Target, a DUF6174 domain-containing protein from Cellvibrionaceae: MKWIIYILLIFPLFTYADDLESNWKSWQSKDITTYKYNLITGAGPFGYSRYKVKVVDGVCKAKTKYIFRRTPWFWKKTSCENIMFADLYMAIRQQIEAGVHSMDITYDQKYNFVSSFSVVPDTKEEDTDWYFKVTDFKNE

Starting binder, a nanobody (VHH): EVQLQASGGGLVQAGGSLRLSCAASRSDVRYYTIGWYRQAPGKQRELVASIFPFGFTNYPDSVKGRFAISRDNAENTVYLQMNSLKPEDTAVYYCNTPARARSGFWGQGTQVTVSS

The site spans target strands (T41, W130, F132), helices (D87, L88, Q94, T128) and loops (A43, E81, N82, P121, D122), mixing nonpolar surface with acidic side chains. Residues are numbered sequentially along each chain, not by an antibody scheme. All structures here are models, and every statement about binding is a prediction drawn from them, not a measurement.

## Candidate 1: R102H

R102H, in CDR3, leaves predicted binding essentially unchanged. The arginine hydrogen-bonds to the backbone of target G99 and P121 and rests against D122. Histidine instead hydrogen-bonds to D122 and touches K124, while binder Y37 loses its hydrogen bond to target E125. The gains and losses may roughly cancel. The starting design remains the current lead.

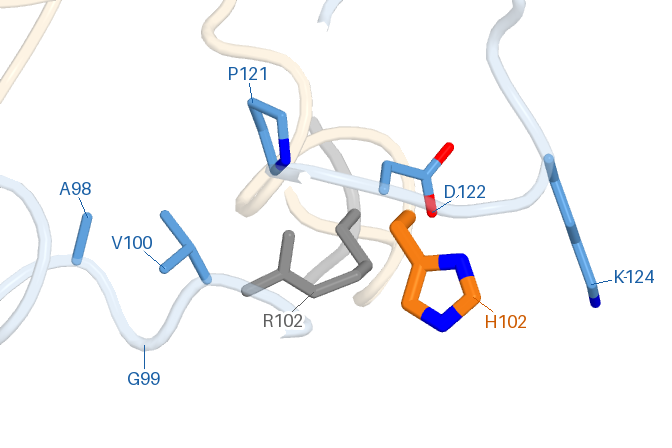
R102H near target G99, P121, D122 and K124, with the old side chain in gray, the new one in orange and target residues in blue. Throughout, dashed lines are the polar contacts of just the one model drawn; some don't hold up in repeat predictions, and the text doesn't count them.

## Candidate 2: T57N

T57N, in CDR2, is predicted to be neutral. Neither threonine nor asparagine makes a lasting contact with the target, which probably explains the indifference. The mutation is not kept.

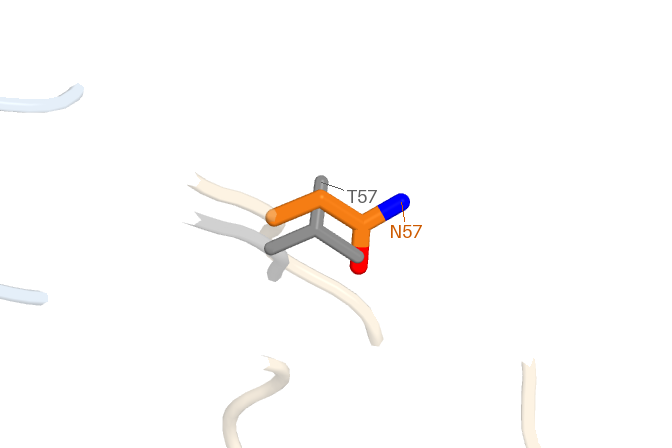
T57N, with no target residue near enough to be drawn.

## Candidate 3: F52L/F54Y

With F52L/F54Y, predicted binding is sharply reduced. In the current lead, these CDR2 rings flank target W130: F52 also meets A43, D127 and T128, and F54 meets T41, L88 and F132. The variant cannot be placed reliably, so its contacts are unknown. A hydroxyl at 54 might sit poorly in such nonpolar surroundings, but either mutation could be responsible.

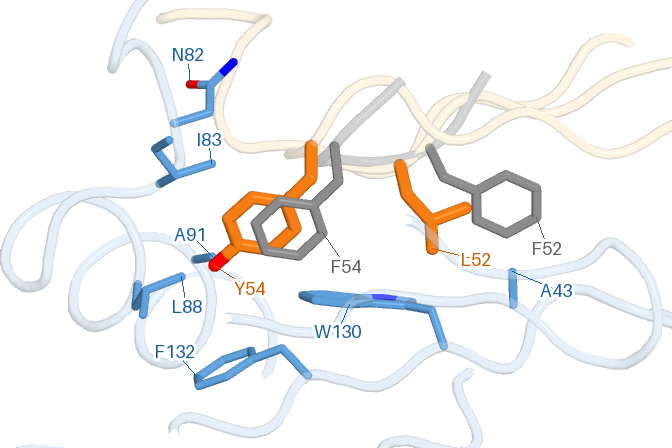
F52L/F54Y with target A43, L88, W130 and F132.

## Candidate 4: R30K/F52Y

The R30K/F52Y variant is predicted to bind more weakly. R30, in CDR1, forms a salt bridge with target E81. Lysine keeps the charge but has less reach and fewer hydrogen-bond donors, while tyrosine adds a hydroxyl to the ring beside target W130. With no trustworthy model of this complex, neither change can be singled out.

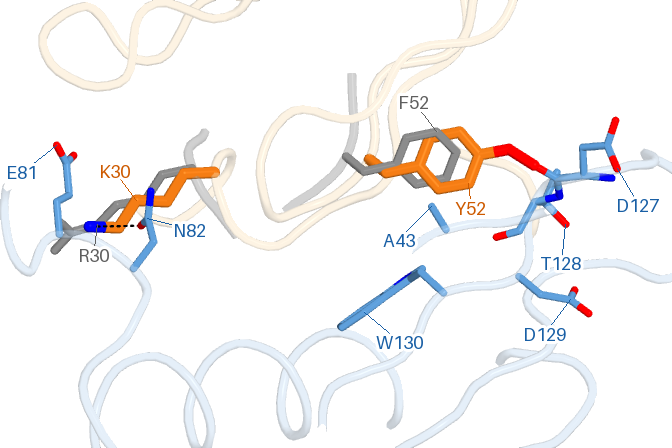
R30K/F52Y with target E81, N82, D127 and W130.

## Candidate 5: Y31M/A99F

Y31M/A99F is computed to be strongly unfavorable. Y31, in CDR1, hydrogen-bonds to target D87 and lies along M90 and Q94, and binder A99, in CDR3, touches target A98. Methionine lacks the hydroxyl for that bond, and phenylalanine may be too bulky for the alanine's place. Both ideas are inferences, since the variant's placement is uncertain.

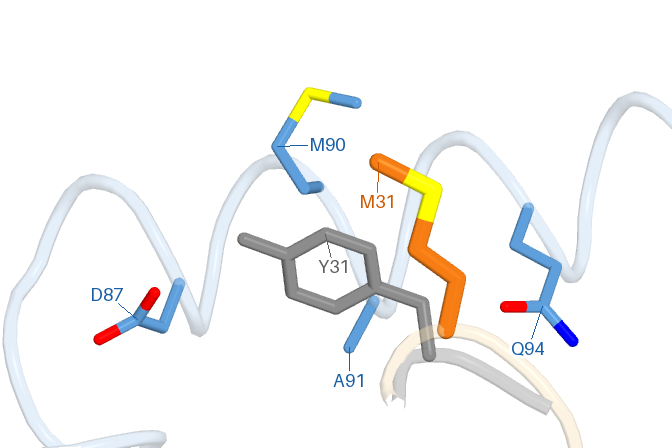
Y31M laid onto the earlier design's pose, beside target D87, M90, A91 and Q94.

## Candidate 6: Y31E/P98T

Predicted binding drops steeply with Y31E/P98T. Glutamate removes the ring at 31 and would bring a negative charge close to target D87. Binder P98 only grazes target E125, though proline may help shape CDR3. No dependable pose emerges to separate these effects, and the starting design stays in front.

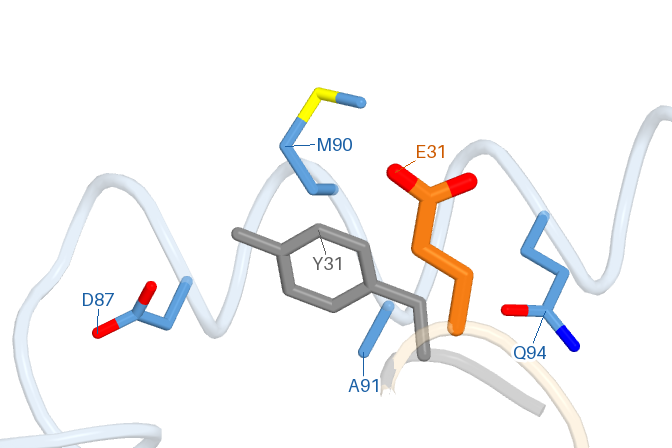
Y31E laid onto the earlier design's pose, beside target D87, M90, A91 and Q94.

## Candidate 7: F54Y/F56L

F54Y/F56L is predicted to be deleterious. F56, in CDR2, covers target T41, G42, A43, Y48 and Y66, next to the nonpolar patch that holds F54. The new contacts cannot be modeled with confidence. Both candidates carrying F54Y fare worse, which casts suspicion on the hydroxyl, but neither tests it alone.

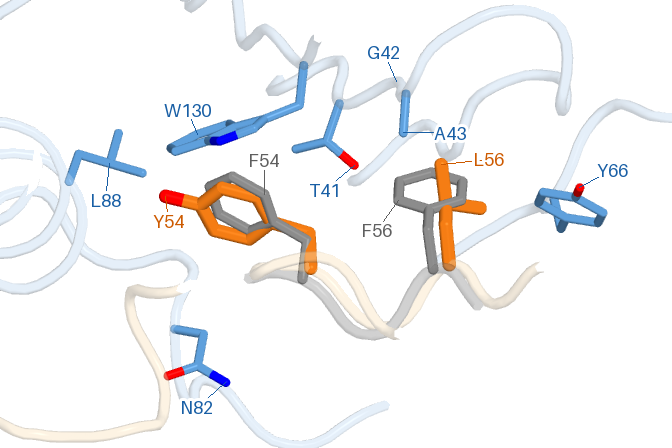
F54Y/F56L with target T41, A43, Y66, L88 and W130.

## Candidate 8: Y32H/P53R

The Y32H/P53R variant is predicted to bind far more weakly. Y32, in CDR1, leans on target Q94, and P53, in CDR2, sits against W130. Replacing a compact, rigid proline with a long, charged arginine could disturb both the loop and that contact. The variant has no well-defined pose, however, and histidine may share the blame.

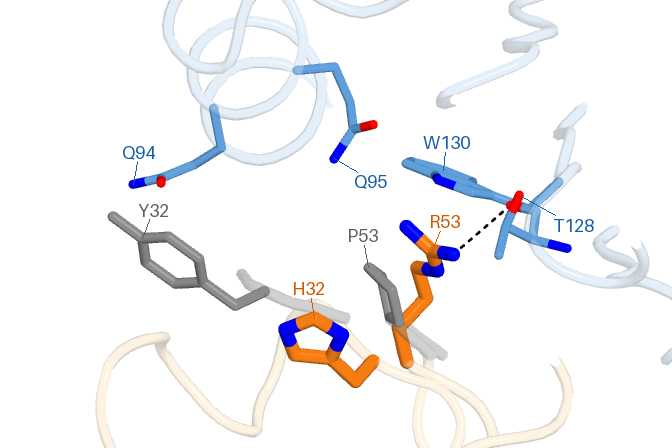
Y32H/P53R with target Q94, Q95, T128 and W130.

## Candidate 9: F52Y/R102V

F52Y/R102V reduces predicted binding. Y52 still meets target A43, D127 and T128, and adds contact with F46 and a hydrogen bond to the D127 backbone, but it no longer touches W130. V102 stays against target D122 yet cannot make the arginine's hydrogen bonds to G99 and P121. Either loss might outweigh the gains.

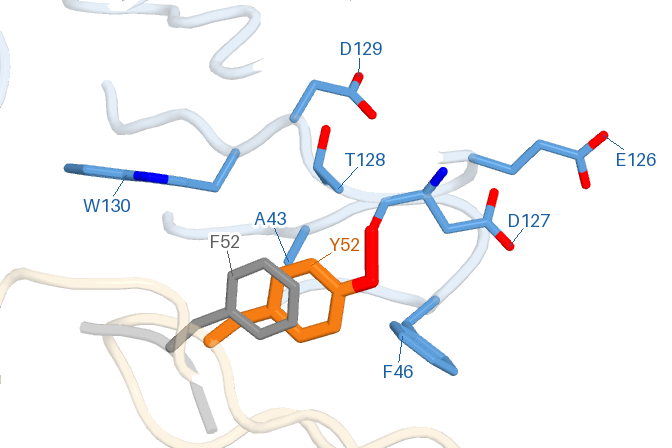
F52Y with target A43, F46, D127, T128 and W130.

## Candidate 10: F56P

F56P is computed to be unfavorable. It removes the ring lying over target T41 to A43, Y48 and Y66, and the resulting complex is too uncertain to read. Proline restricts the backbone and has no amide hydrogen, so it may distort CDR2.

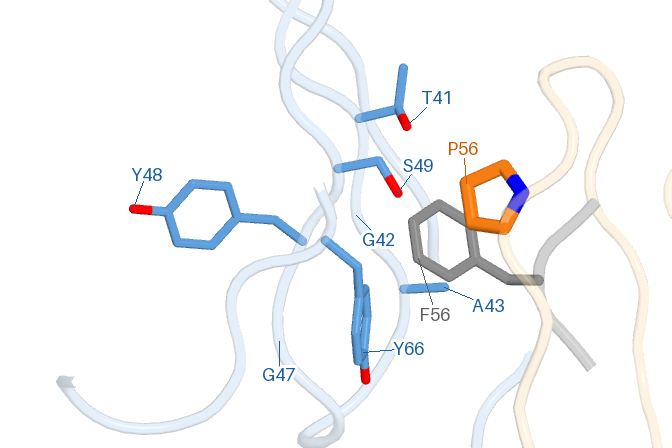
F56P with target T41, G42, A43, Y48 and Y66.

## Candidate 11: F56N

With F56N, predicted binding is improved. Of the phenylalanine's partners, asparagine retains only target A43. The gains appear elsewhere: binder R30 now touches target N82, makes a backbone hydrogen bond with it, and forms a salt bridge with D87. A smaller residue may let the binder settle differently, and this result suggests that proline's problem is not simply the missing ring. The F56N design becomes the current lead.

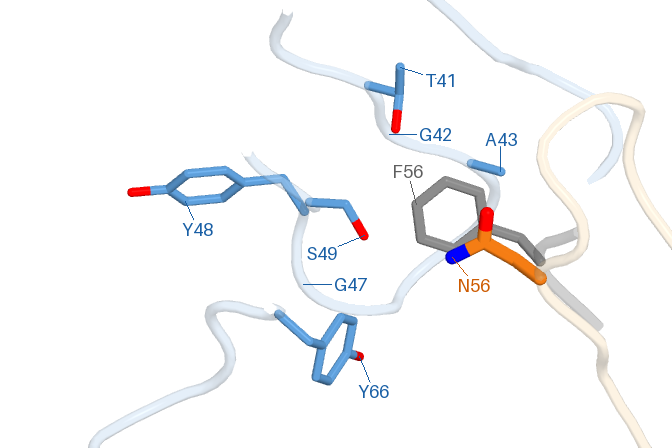
F56N with target T41, G42, A43, S49 and Y66.

## Candidate 12: F54L/N56G

F54L/N56G is predicted to be highly deleterious. Leucine still meets target T41, L88, W130 and F132 but misses I83, which F54 reaches in the current lead. Glycine gives up the contact with target A43. Binder R30 and P53 also lose their backbone hydrogen bonds to target N82, and Y31 loses its bond to D87. A smaller anchor, a floppier loop or both may unseat the neighboring residues. The lead keeps F54 and N56.

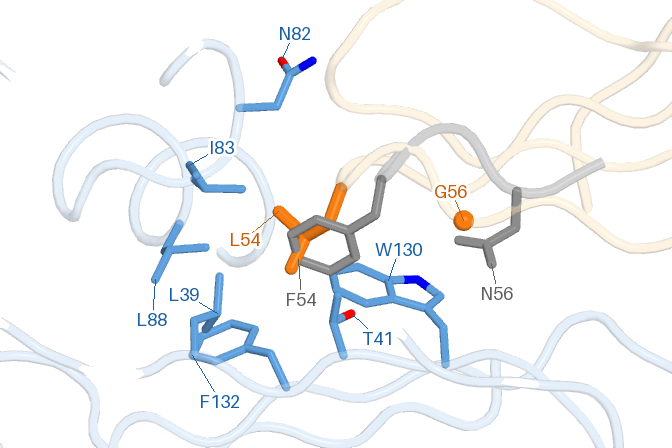
F54L/N56G with target T41, I83, L88, W130 and F132.

## Candidate 13: F52N

The F52N variant is predicted to bind more tightly. Asparagine keeps the contact with target W130 and lets go of A43 and T128. Binder T33 now touches T128 and hydrogen-bonds to W130, while framework L47 replaces Y37 against target E125. Removing the ring plausibly lets nearby residues approach the target. F52N is carried forward alongside F56N.

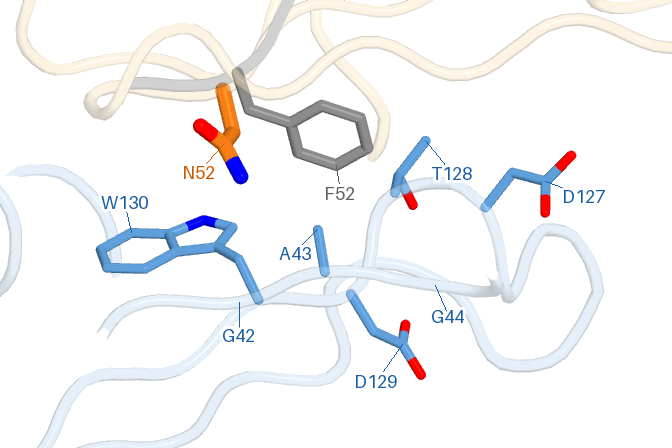
F52N with target A43, D127, T128 and W130.

## Candidate 14: V29I/T33S

V29I/T33S, both in CDR1, is computed to be favorable. Position 29 has no persistent target contact before or after. Serine preserves the hydrogen bond to target W130 but no longer touches T128. Binder L47 gains contact with target D127 and T128, and N56 gains a hydrogen bond to T41, while R30 loses a hydrogen bond to N82 and its salt bridge with D87. This looks like a small reseating that cannot be credited to either mutation alone. Both join the current lead.

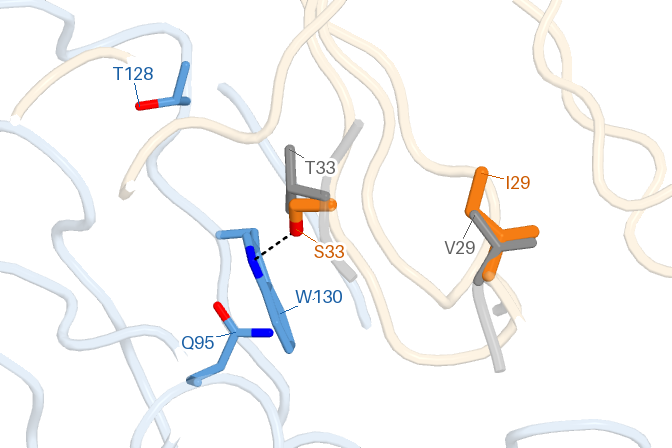
V29I/T33S with target Q95, T128 and W130.

## Candidate 15: Y31M

Y31M, on its own, reduces predicted binding. The tyrosine hydrogen-bonds to target D87 and lies against M90, A91 and Q94. In the variant the binder adopts a different pose, with methionine against target A98, V100 and P121 and its backbone hydrogen-bonded to W130. The tyrosine's ring and hydroxyl therefore seem to help fix the binder's orientation, and Y31 is retained.

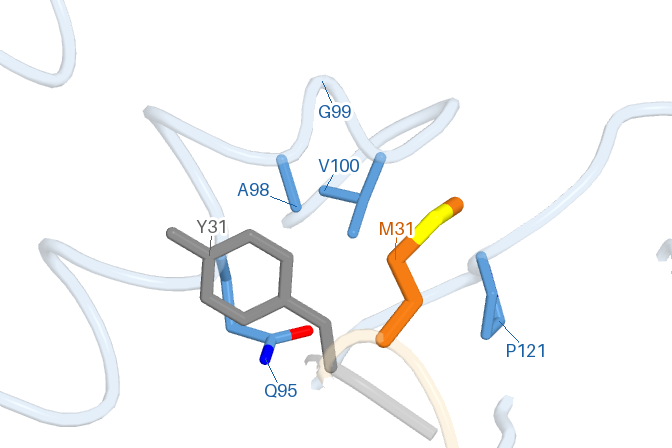
Y31M with the old binder laid onto the new pose, near target A98, V100 and P121.

## The resulting design

The best design is candidate 14, which carries V29I/T33S/F52N/F56N. Its predicted binding is greatly improved over the start, and its interface is modeled with confidence.

Final sequence: EVQLQASGGGLVQAGGSLRLSCAASRSDIRYYSIGWYRQAPGKQRELVASINPFGNTNYPDSVKGRFAISRDNAENTVYLQMNSLKPEDTAVYYCNTPARARSGFWGQGTQVTVSS

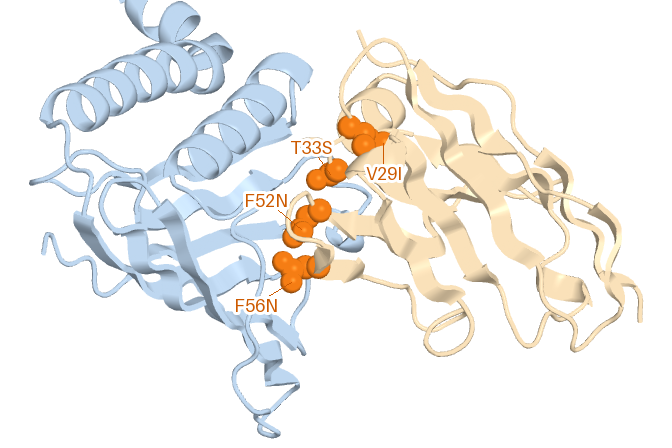
The final complex, with the target in pale blue, the binder in pale orange and the side chains that differ from the start as orange spheres.

## What the target wants

The predictions favor an interface built around target W130. Binder F54 fills the nonpolar patch it forms with T41, L88 and F132, while P53 and N52 rest against W130 and S33 hydrogen-bonds to it. On either side of the P53–F54 pair, asparagine is favored over phenylalanine at 52 and 56. In the final model, N56 hydrogen-bonds to target T41, S49 and the G42 backbone.

CDR1 is best served by tyrosine at 31, facing target D87 and its helix, and the model pairs R30 with target E81. In CDR3, position 102 accepts arginine or histidine, both able to hydrogen-bond to the target around P121 and D122.

The clearest changes to avoid are methionine at 31 and proline at 56, each predicted to be unfavorable alone. Replacing F54 or P53, putting an acid at 31, or adding bulk at 99 also looks risky, although those changes are tested only in pairs.